# Fitting a minibinder to a PIN domain nuclease

The binder covered a largely helical surface of a PIN domain nuclease from Brenneria, where hydrophobic patches lay between polar and charged side chains. All structures and outcomes described here were in silico predictions, not measurements.

Target sequence: MMYLLDTNIFLFLAYSSEHLTEEEKNIIQDAENELYFSAASIWEVAIKYALNKPDFNINPDALRKGLFDNGFKELAVKGEHSLNLLNFPESLSKDPFNRMLIAQANYENLSLLRRIIK

Starting binder, a 76-residue minibinder: SRLERLAEFLQDLGFSDEQKELAKESNELSRKLNPEQKEIFSDIMGKYIEMIYNGEISMRDGIKKAEKEFEEIINQ

The binder's first helix lay along the target's Leu13, Ile28, Ala62 and Gly66. Its second and third helices met the stretch from Ser16 to His19, and the third reached on toward Glu44 and Lys48. Each design was built on, and compared with, the best so far, called the reference. Substitutions always refer to the binder.

## Design 1: F15W + I52Q

The binder's loop residue Phe15 rested on the target's Ala14 and Tyr15, and Ile52, in helix 3, also leaned on Tyr15. Predicted binding was essentially unchanged, and the starting design remained the reference. Trp15 kept the same partners, while Gln52 hydrogen-bonded to Tyr15 and the backbone of Asp55. Polar contacts may have compensated for the lost hydrophobic one.

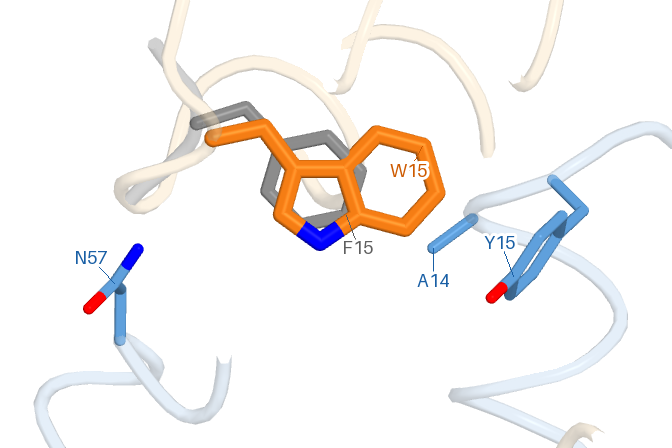
F15W beside target Ala14, Tyr15 and Asn57, with the old side chain gray, the new one orange and target residues blue. Here and below, any dashes link polar atoms that lie close in one sampled model; some don't hold up in repeat predictions, and the text doesn't count them.

## Design 2: L3Y + G46Y + K47F

Leu3, in helix 1, sat against the target's Leu13, Lys25, Ile28 and Gln29. In helix 3, Gly46 grazed Phe12 and Ile117, and Lys47 grazed Ile117. The set was expected neither to help nor to hurt, and was dropped. Tyr3 exchanged target Leu13 for Leu20, Tyr46 reached Asn8, Phe12, Arg115 and Ile117, and Phe47 found no stable partner. Covering more surface brought no evident benefit.

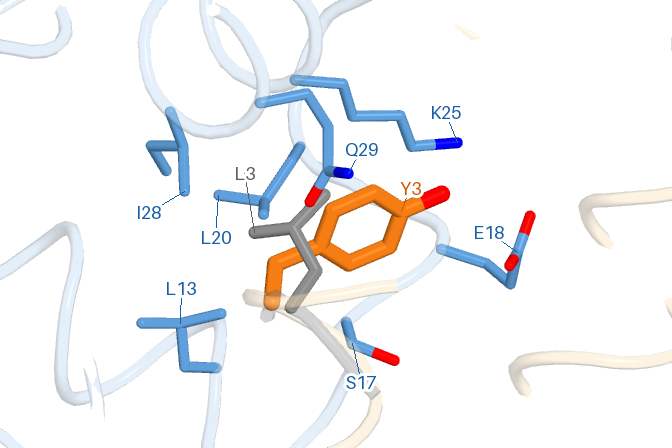
L3Y among target Leu13, Leu20, Lys25, Ile28 and Gln29.

## Design 3: M45S

Met45, in helix 3, lay against the target's His19. With serine there, the binder was about as likely to bind, by the model, so the reference stood. Ser45 still touched His19, suggesting that this contact did not need a long hydrophobic side chain.

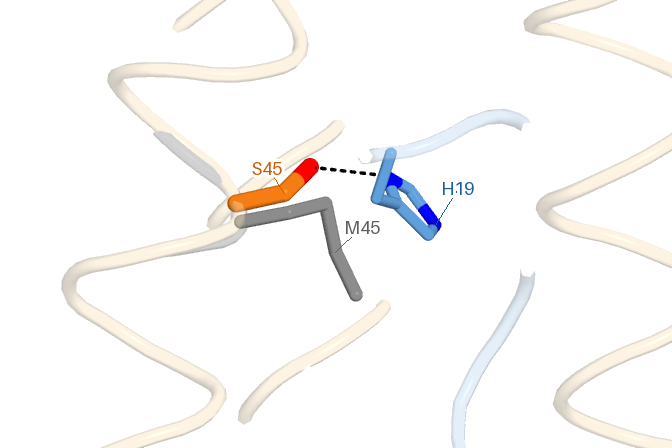
M45S next to target His19.

## Design 4: L3A + L6K + Y53M

Leu3 and Leu6 formed part of helix 1's hydrophobic face, with Leu6 against the target's Leu13, Gly66, Leu67 and Phe72. Tyr53, in helix 3, touched Leu11, Glu44, Lys48 and Phe56. This design was predicted to bind far more weakly and was discarded. It could not be placed reliably on the target, so its contacts were unknown. Shrinking one leucine, putting charge into a greasy patch and removing a ring could each have contributed.

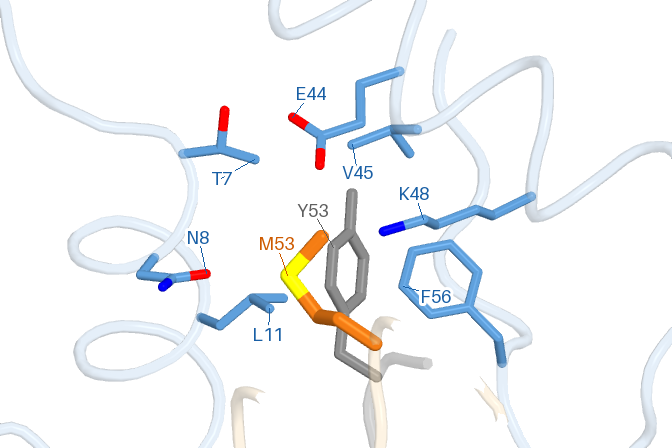
Y53M with target Leu11, Glu44, Lys48 and Phe56.

## Design 5: K38Y

Lys38, in helix 3, only brushed the target's Glu18. Tyrosine was expected to hurt and was not kept. It lay against Glu18 and His19 and hydrogen-bonded to the backbone of Glu18 and Leu20, but the binder's Ser26 lost its hydrogen bond to His19. The ring may have disturbed its neighbors, or a positive charge near Glu18 may have been useful.

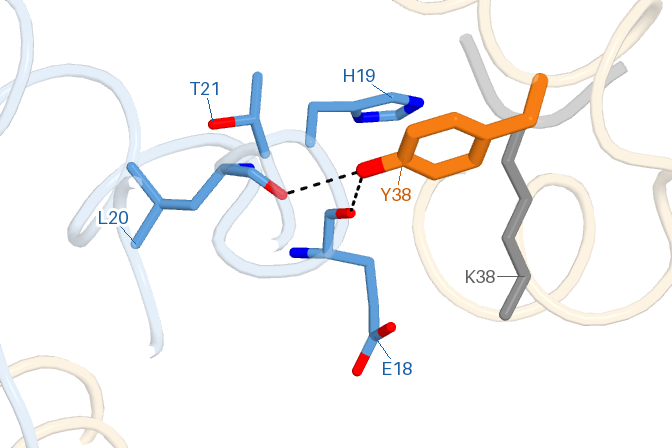
K38Y near target Glu18, His19 and Leu20.

## Design 6: G55A

Gly55, in the loop after helix 3, scarcely met the target's Lys53. Alanine made no real difference to predicted binding and was left behind. It settled against Lys53, but so small a contact at the rim probably offered little.

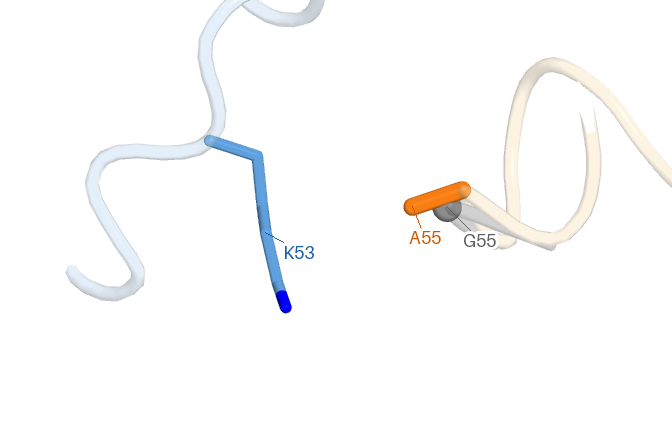
G55A beside target Lys53.

## Design 7: Y53R

Tyr53 held its ring among the target's Leu11, Glu44, Lys48 and Phe56. With arginine, the binder was predicted to bind more tightly, and this design became the reference. Arg53 formed salt bridges with Asp6, Glu44 and Asp95, hydrogen-bonded to Asn8 and Asn98, and lay along Thr7 and Leu11. Reaching this acidic cluster with a long, positive side chain apparently outweighed the like charge of nearby Lys48.

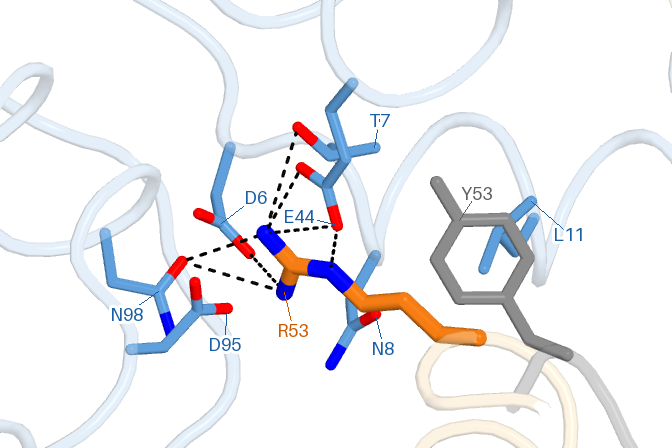
Y53R with target Asp6, Asn8, Leu11, Glu44, Asp95 and Asn98.

## Design 8: F9L + S26Y

Phe9, in helix 1, covered the target's Ala62 and Gly66, while Ser26, in helix 2, hydrogen-bonded to Ser16 and His19. The pair was less likely to bind, by the model, and was rejected. Leu9 reached only Gly66, and Tyr26 kept the bond to His19 but not that to Ser16. Small target residues leave a flat surface that a ring may cover better than leucine, though either substitution could have been responsible.

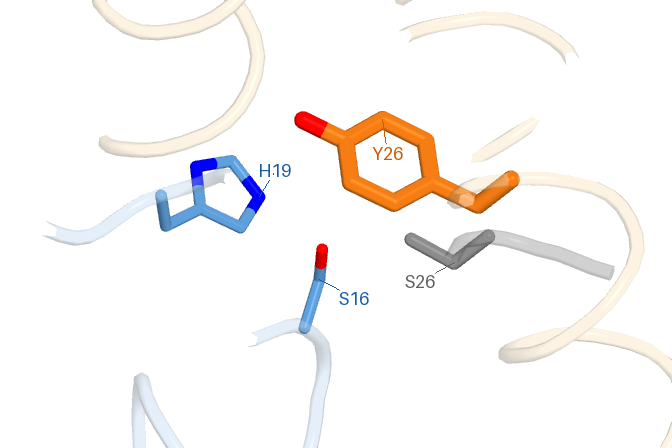
S26Y beside target Ser16 and His19.

## Design 9: F41R + I49V

In helix 3, Phe41 leaned on the target's His19, and Ile49 on Leu11 and Phe12. Predicted binding weakened, so neither substitution was retained. Arg41 added a hydrogen bond to His19 and Val49 kept its partners, although the binder's Ser26 lost its bond to Ser16. Reduced hydrophobic bulk was a possible cause that the contacts alone could not establish.

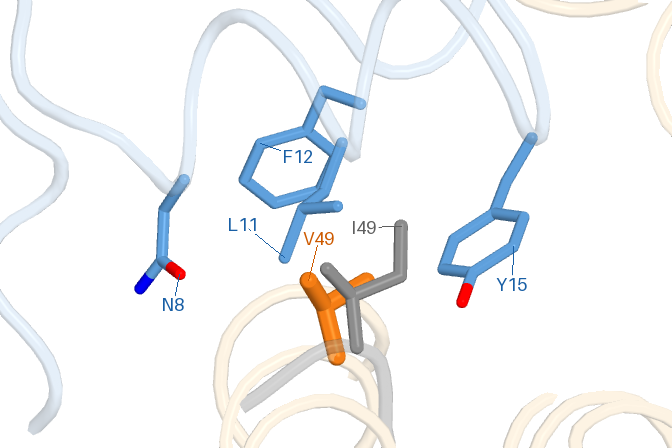
I49V with target Asn8, Leu11, Phe12 and Tyr15.

## Design 10: R5M + S42N

Arg5, in helix 1, lightly touched the target's Asn70. Ser42, in helix 3, hydrogen-bonded to Arg115 and the backbone of His19. Together the substitutions were expected to hurt, and the reference held. Met5 stayed marginal, while Asn42 bonded to His19 but no longer to Arg115. Serine may have fitted this spot better, but the loss of Arg5 was not tested separately.

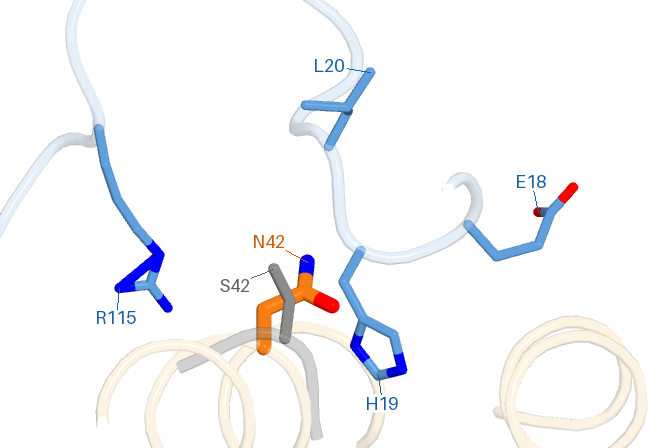
S42N among target Glu18, His19, Leu20 and Arg115.

## Design 11: E50L + S58N

Glu50, in helix 3, hydrogen-bonded to the target's Asn8 while sitting near the like-charged Asp95. The loop residue Ser58 skimmed Pro54. The model made this design less likely to bind, and it was set aside. Leu50 touched Ile117 instead of Asn8, and Asn58 only grazed Asp55. Removing a possible repulsion perhaps failed to repay the lost hydrogen bond.

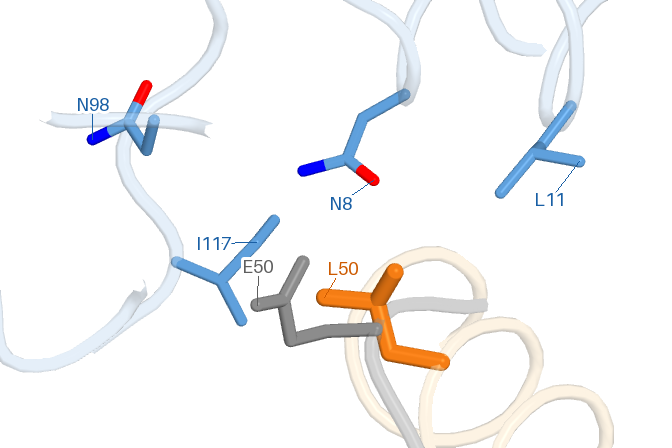
E50L near target Asn8, Leu11, Asn98 and Ile117.

## Design 12: L3I + S30H

Leu3 occupied the patch formed by the target's Leu13, Lys25, Ile28 and Gln29, whereas Ser30, in helix 2, hardly reached Glu18 and His19. Tighter binding was predicted, and both substitutions entered the reference. Ile3 kept leucine's partners and added Leu20, while His30 lay against Glu18 and His19. Each plausibly filled spare room, though their contributions could not be separated.

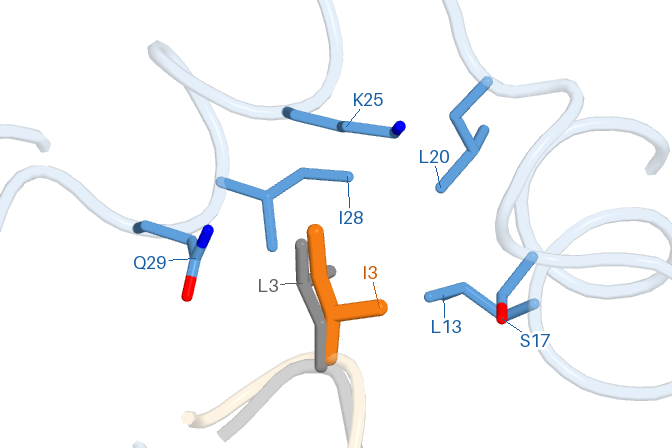
L3I among target Leu13, Leu20, Lys25, Ile28 and Gln29.

## Design 13: R53F + N54D + M59Q

Arg53 paired with the target's Asp6, Glu44 and Asp95, Asn54 brushed Lys48, and Met59, in helix 4, rested on Tyr15. The combination was predicted to bind more weakly and was not adopted. Phe53 gave up the salt bridges and lay against Thr7, Leu11, Glu44, Lys48 and Phe56. Asp54 formed a salt bridge with Lys48, and Gln59 stayed on Tyr15. With so much altered, no single substitution could be blamed.

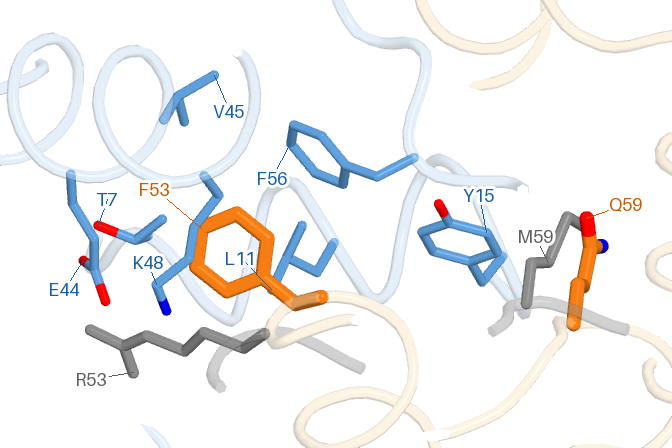
R53F + M59Q with target Leu11, Tyr15, Glu44, Lys48 and Phe56.

## Design 14: L13N + R53F + I63L

The binder's Leu13, in helix 1, touched the target's Ala62. Arg53 still engaged the acidic cluster, and Ile63, in helix 4, grazed Tyr15. These substitutions were expected to help, and all were carried into the new reference. Phe53 nestled against Leu11, Glu44, Val45, Lys48 and Phe56, with a backbone hydrogen bond to Asn52, while Asn13 and Leu63 made only glancing contact. Hydrophobic packing could apparently stand in for the salt bridges, although R53F was not isolated. This turned suspicion in design 13 toward N54D and M59Q.

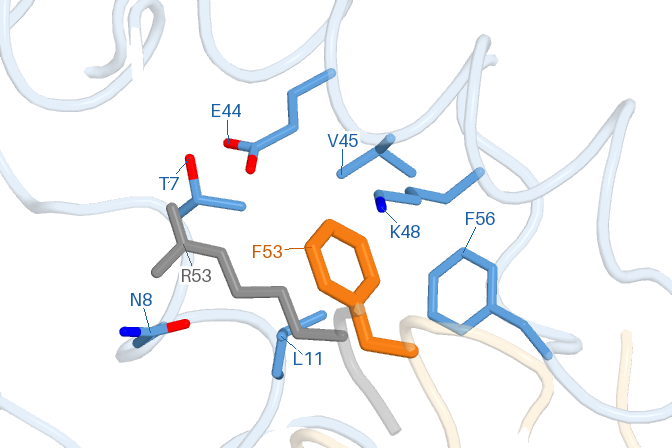
R53F among target Leu11, Glu44, Val45, Lys48 and Phe56.

## Design 15: R31K + M59Q + F70A

Arg31, in helix 2, formed a salt bridge with the target's Glu18. Met59 lay on Tyr15, and the binder's Phe70 had no lasting target contact. The likelihood of binding, by the model, stayed about level, as did the choice of reference. Lys31 touched Glu18 without the salt bridge, Gln59 kept Tyr15 and hydrogen-bonded to Asn57, and Ala70 remained out of contact. Gains and losses may have canceled.

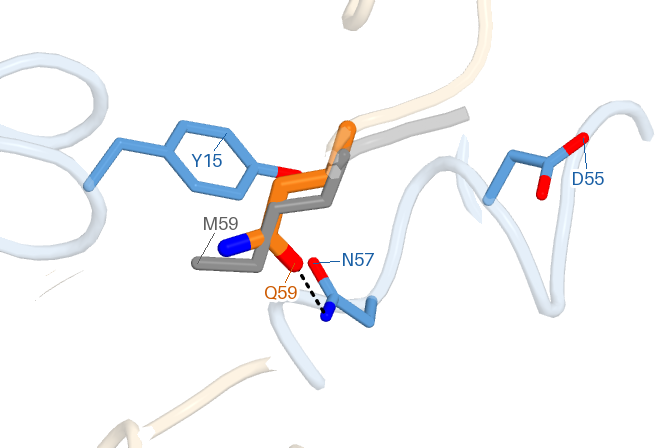
M59Q beside target Tyr15, Asp55 and Asn57.

## Design 16: E25K + N54D + M59Q

Glu25, in helix 2, had no consistent target partner. Asn54 hydrogen-bonded to the target's Lys48, and Met59 rested on Tyr15. Predicted binding fell sharply, and the design was discarded. Lys25 stayed off the target, Asp54 made a salt bridge with Lys48, and Gln59 hydrogen-bonded to Tyr15. These favorable-looking contacts did not explain the drop, though helix 1 also lost packing against Leu35, Ala62 and Leu67.

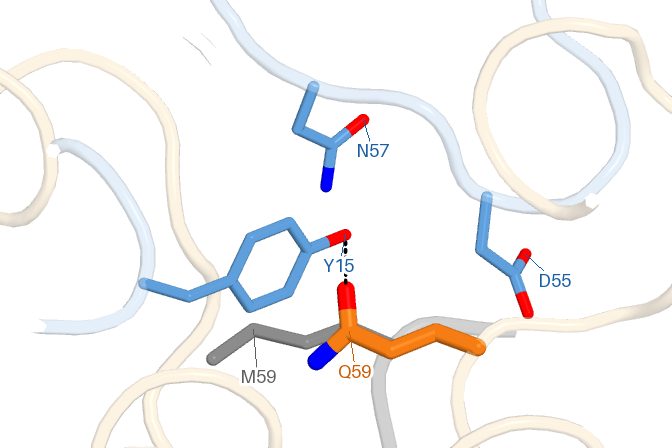
M59Q with target Tyr15, Asp55 and Asn57.

## Design 17: M59Q

Met59, lying against the target's Tyr15, was here replaced alone. The binder was much less likely to bind, by the model, and methionine stayed. Gln59 still touched Tyr15, but elsewhere the binder lost contacts with Leu35 and Leu67 and a hydrogen bond to Ser16. Methionine may suit the aromatic ring better than a polar amide does. That could account for designs 13 and 16, but design 15 tolerated glutamine, so the cost seemed to depend on the accompanying substitutions.

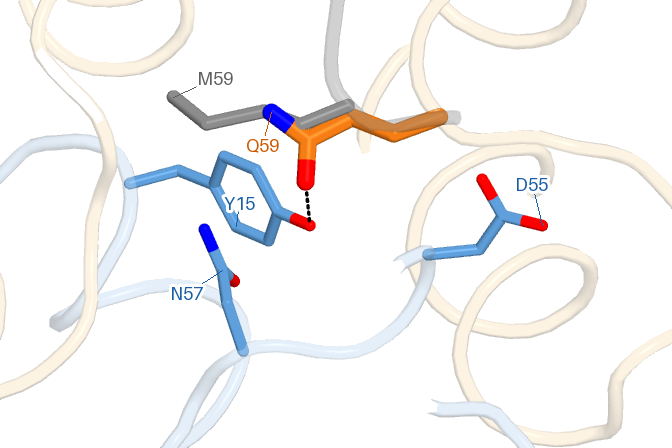
M59Q near target Tyr15, Asp55 and Asn57.

## The best design

Design 14 was the best overall, predicted to bind far more tightly than the start and with a confidently modelled interface. Its net changes were L3I + L13N + S30H + Y53F + I63L.

Final sequence: SRIERLAEFLQDNGFSDEQKELAKESNELHRKLNPEQKEIFSDIMGKYIEMIFNGEISMRDGLKKAEKEFEEIINQ

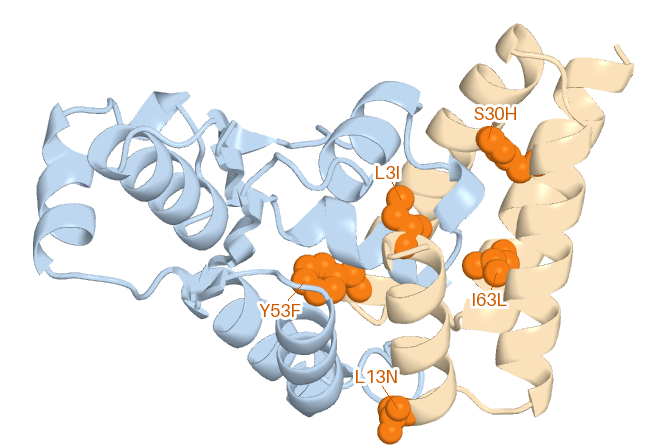
The whole final complex, with the target pale blue, the binder pale orange and side chains that differ from the start as orange spheres.

## What this target wanted from a binder

The predictions favored a hydrophobic face on helix 1. The binder's Ile3 fitted the target's patch around Leu13, Leu20 and Ile28, while Leu6, Phe9 and Leu10 covered Ala62, Leu63, Gly66 and Leu67. Around the target's Ser16, Glu18 and His19, they favored polar partners, namely Ser26, Asn27, His30 and Ser42, supported by Phe41. The target's Tyr15 was best met by hydrophobic side chains, including Ile49 and especially Met59.

Binder position 53 had alternative solutions: arginine reaching the target's acidic cluster, or, in the best combination, phenylalanine against Leu11, Val45 and Phe56. Positions 45 and 55 tolerated the small side chains tried.

The predictions argued against tyrosine at 38, glutamine at 59 in most settings and, less certainly because other substitutions came along, shrinking or charging the hydrophobic anchors. An extra hydrogen bond or salt bridge was not in itself a sign of tighter predicted binding.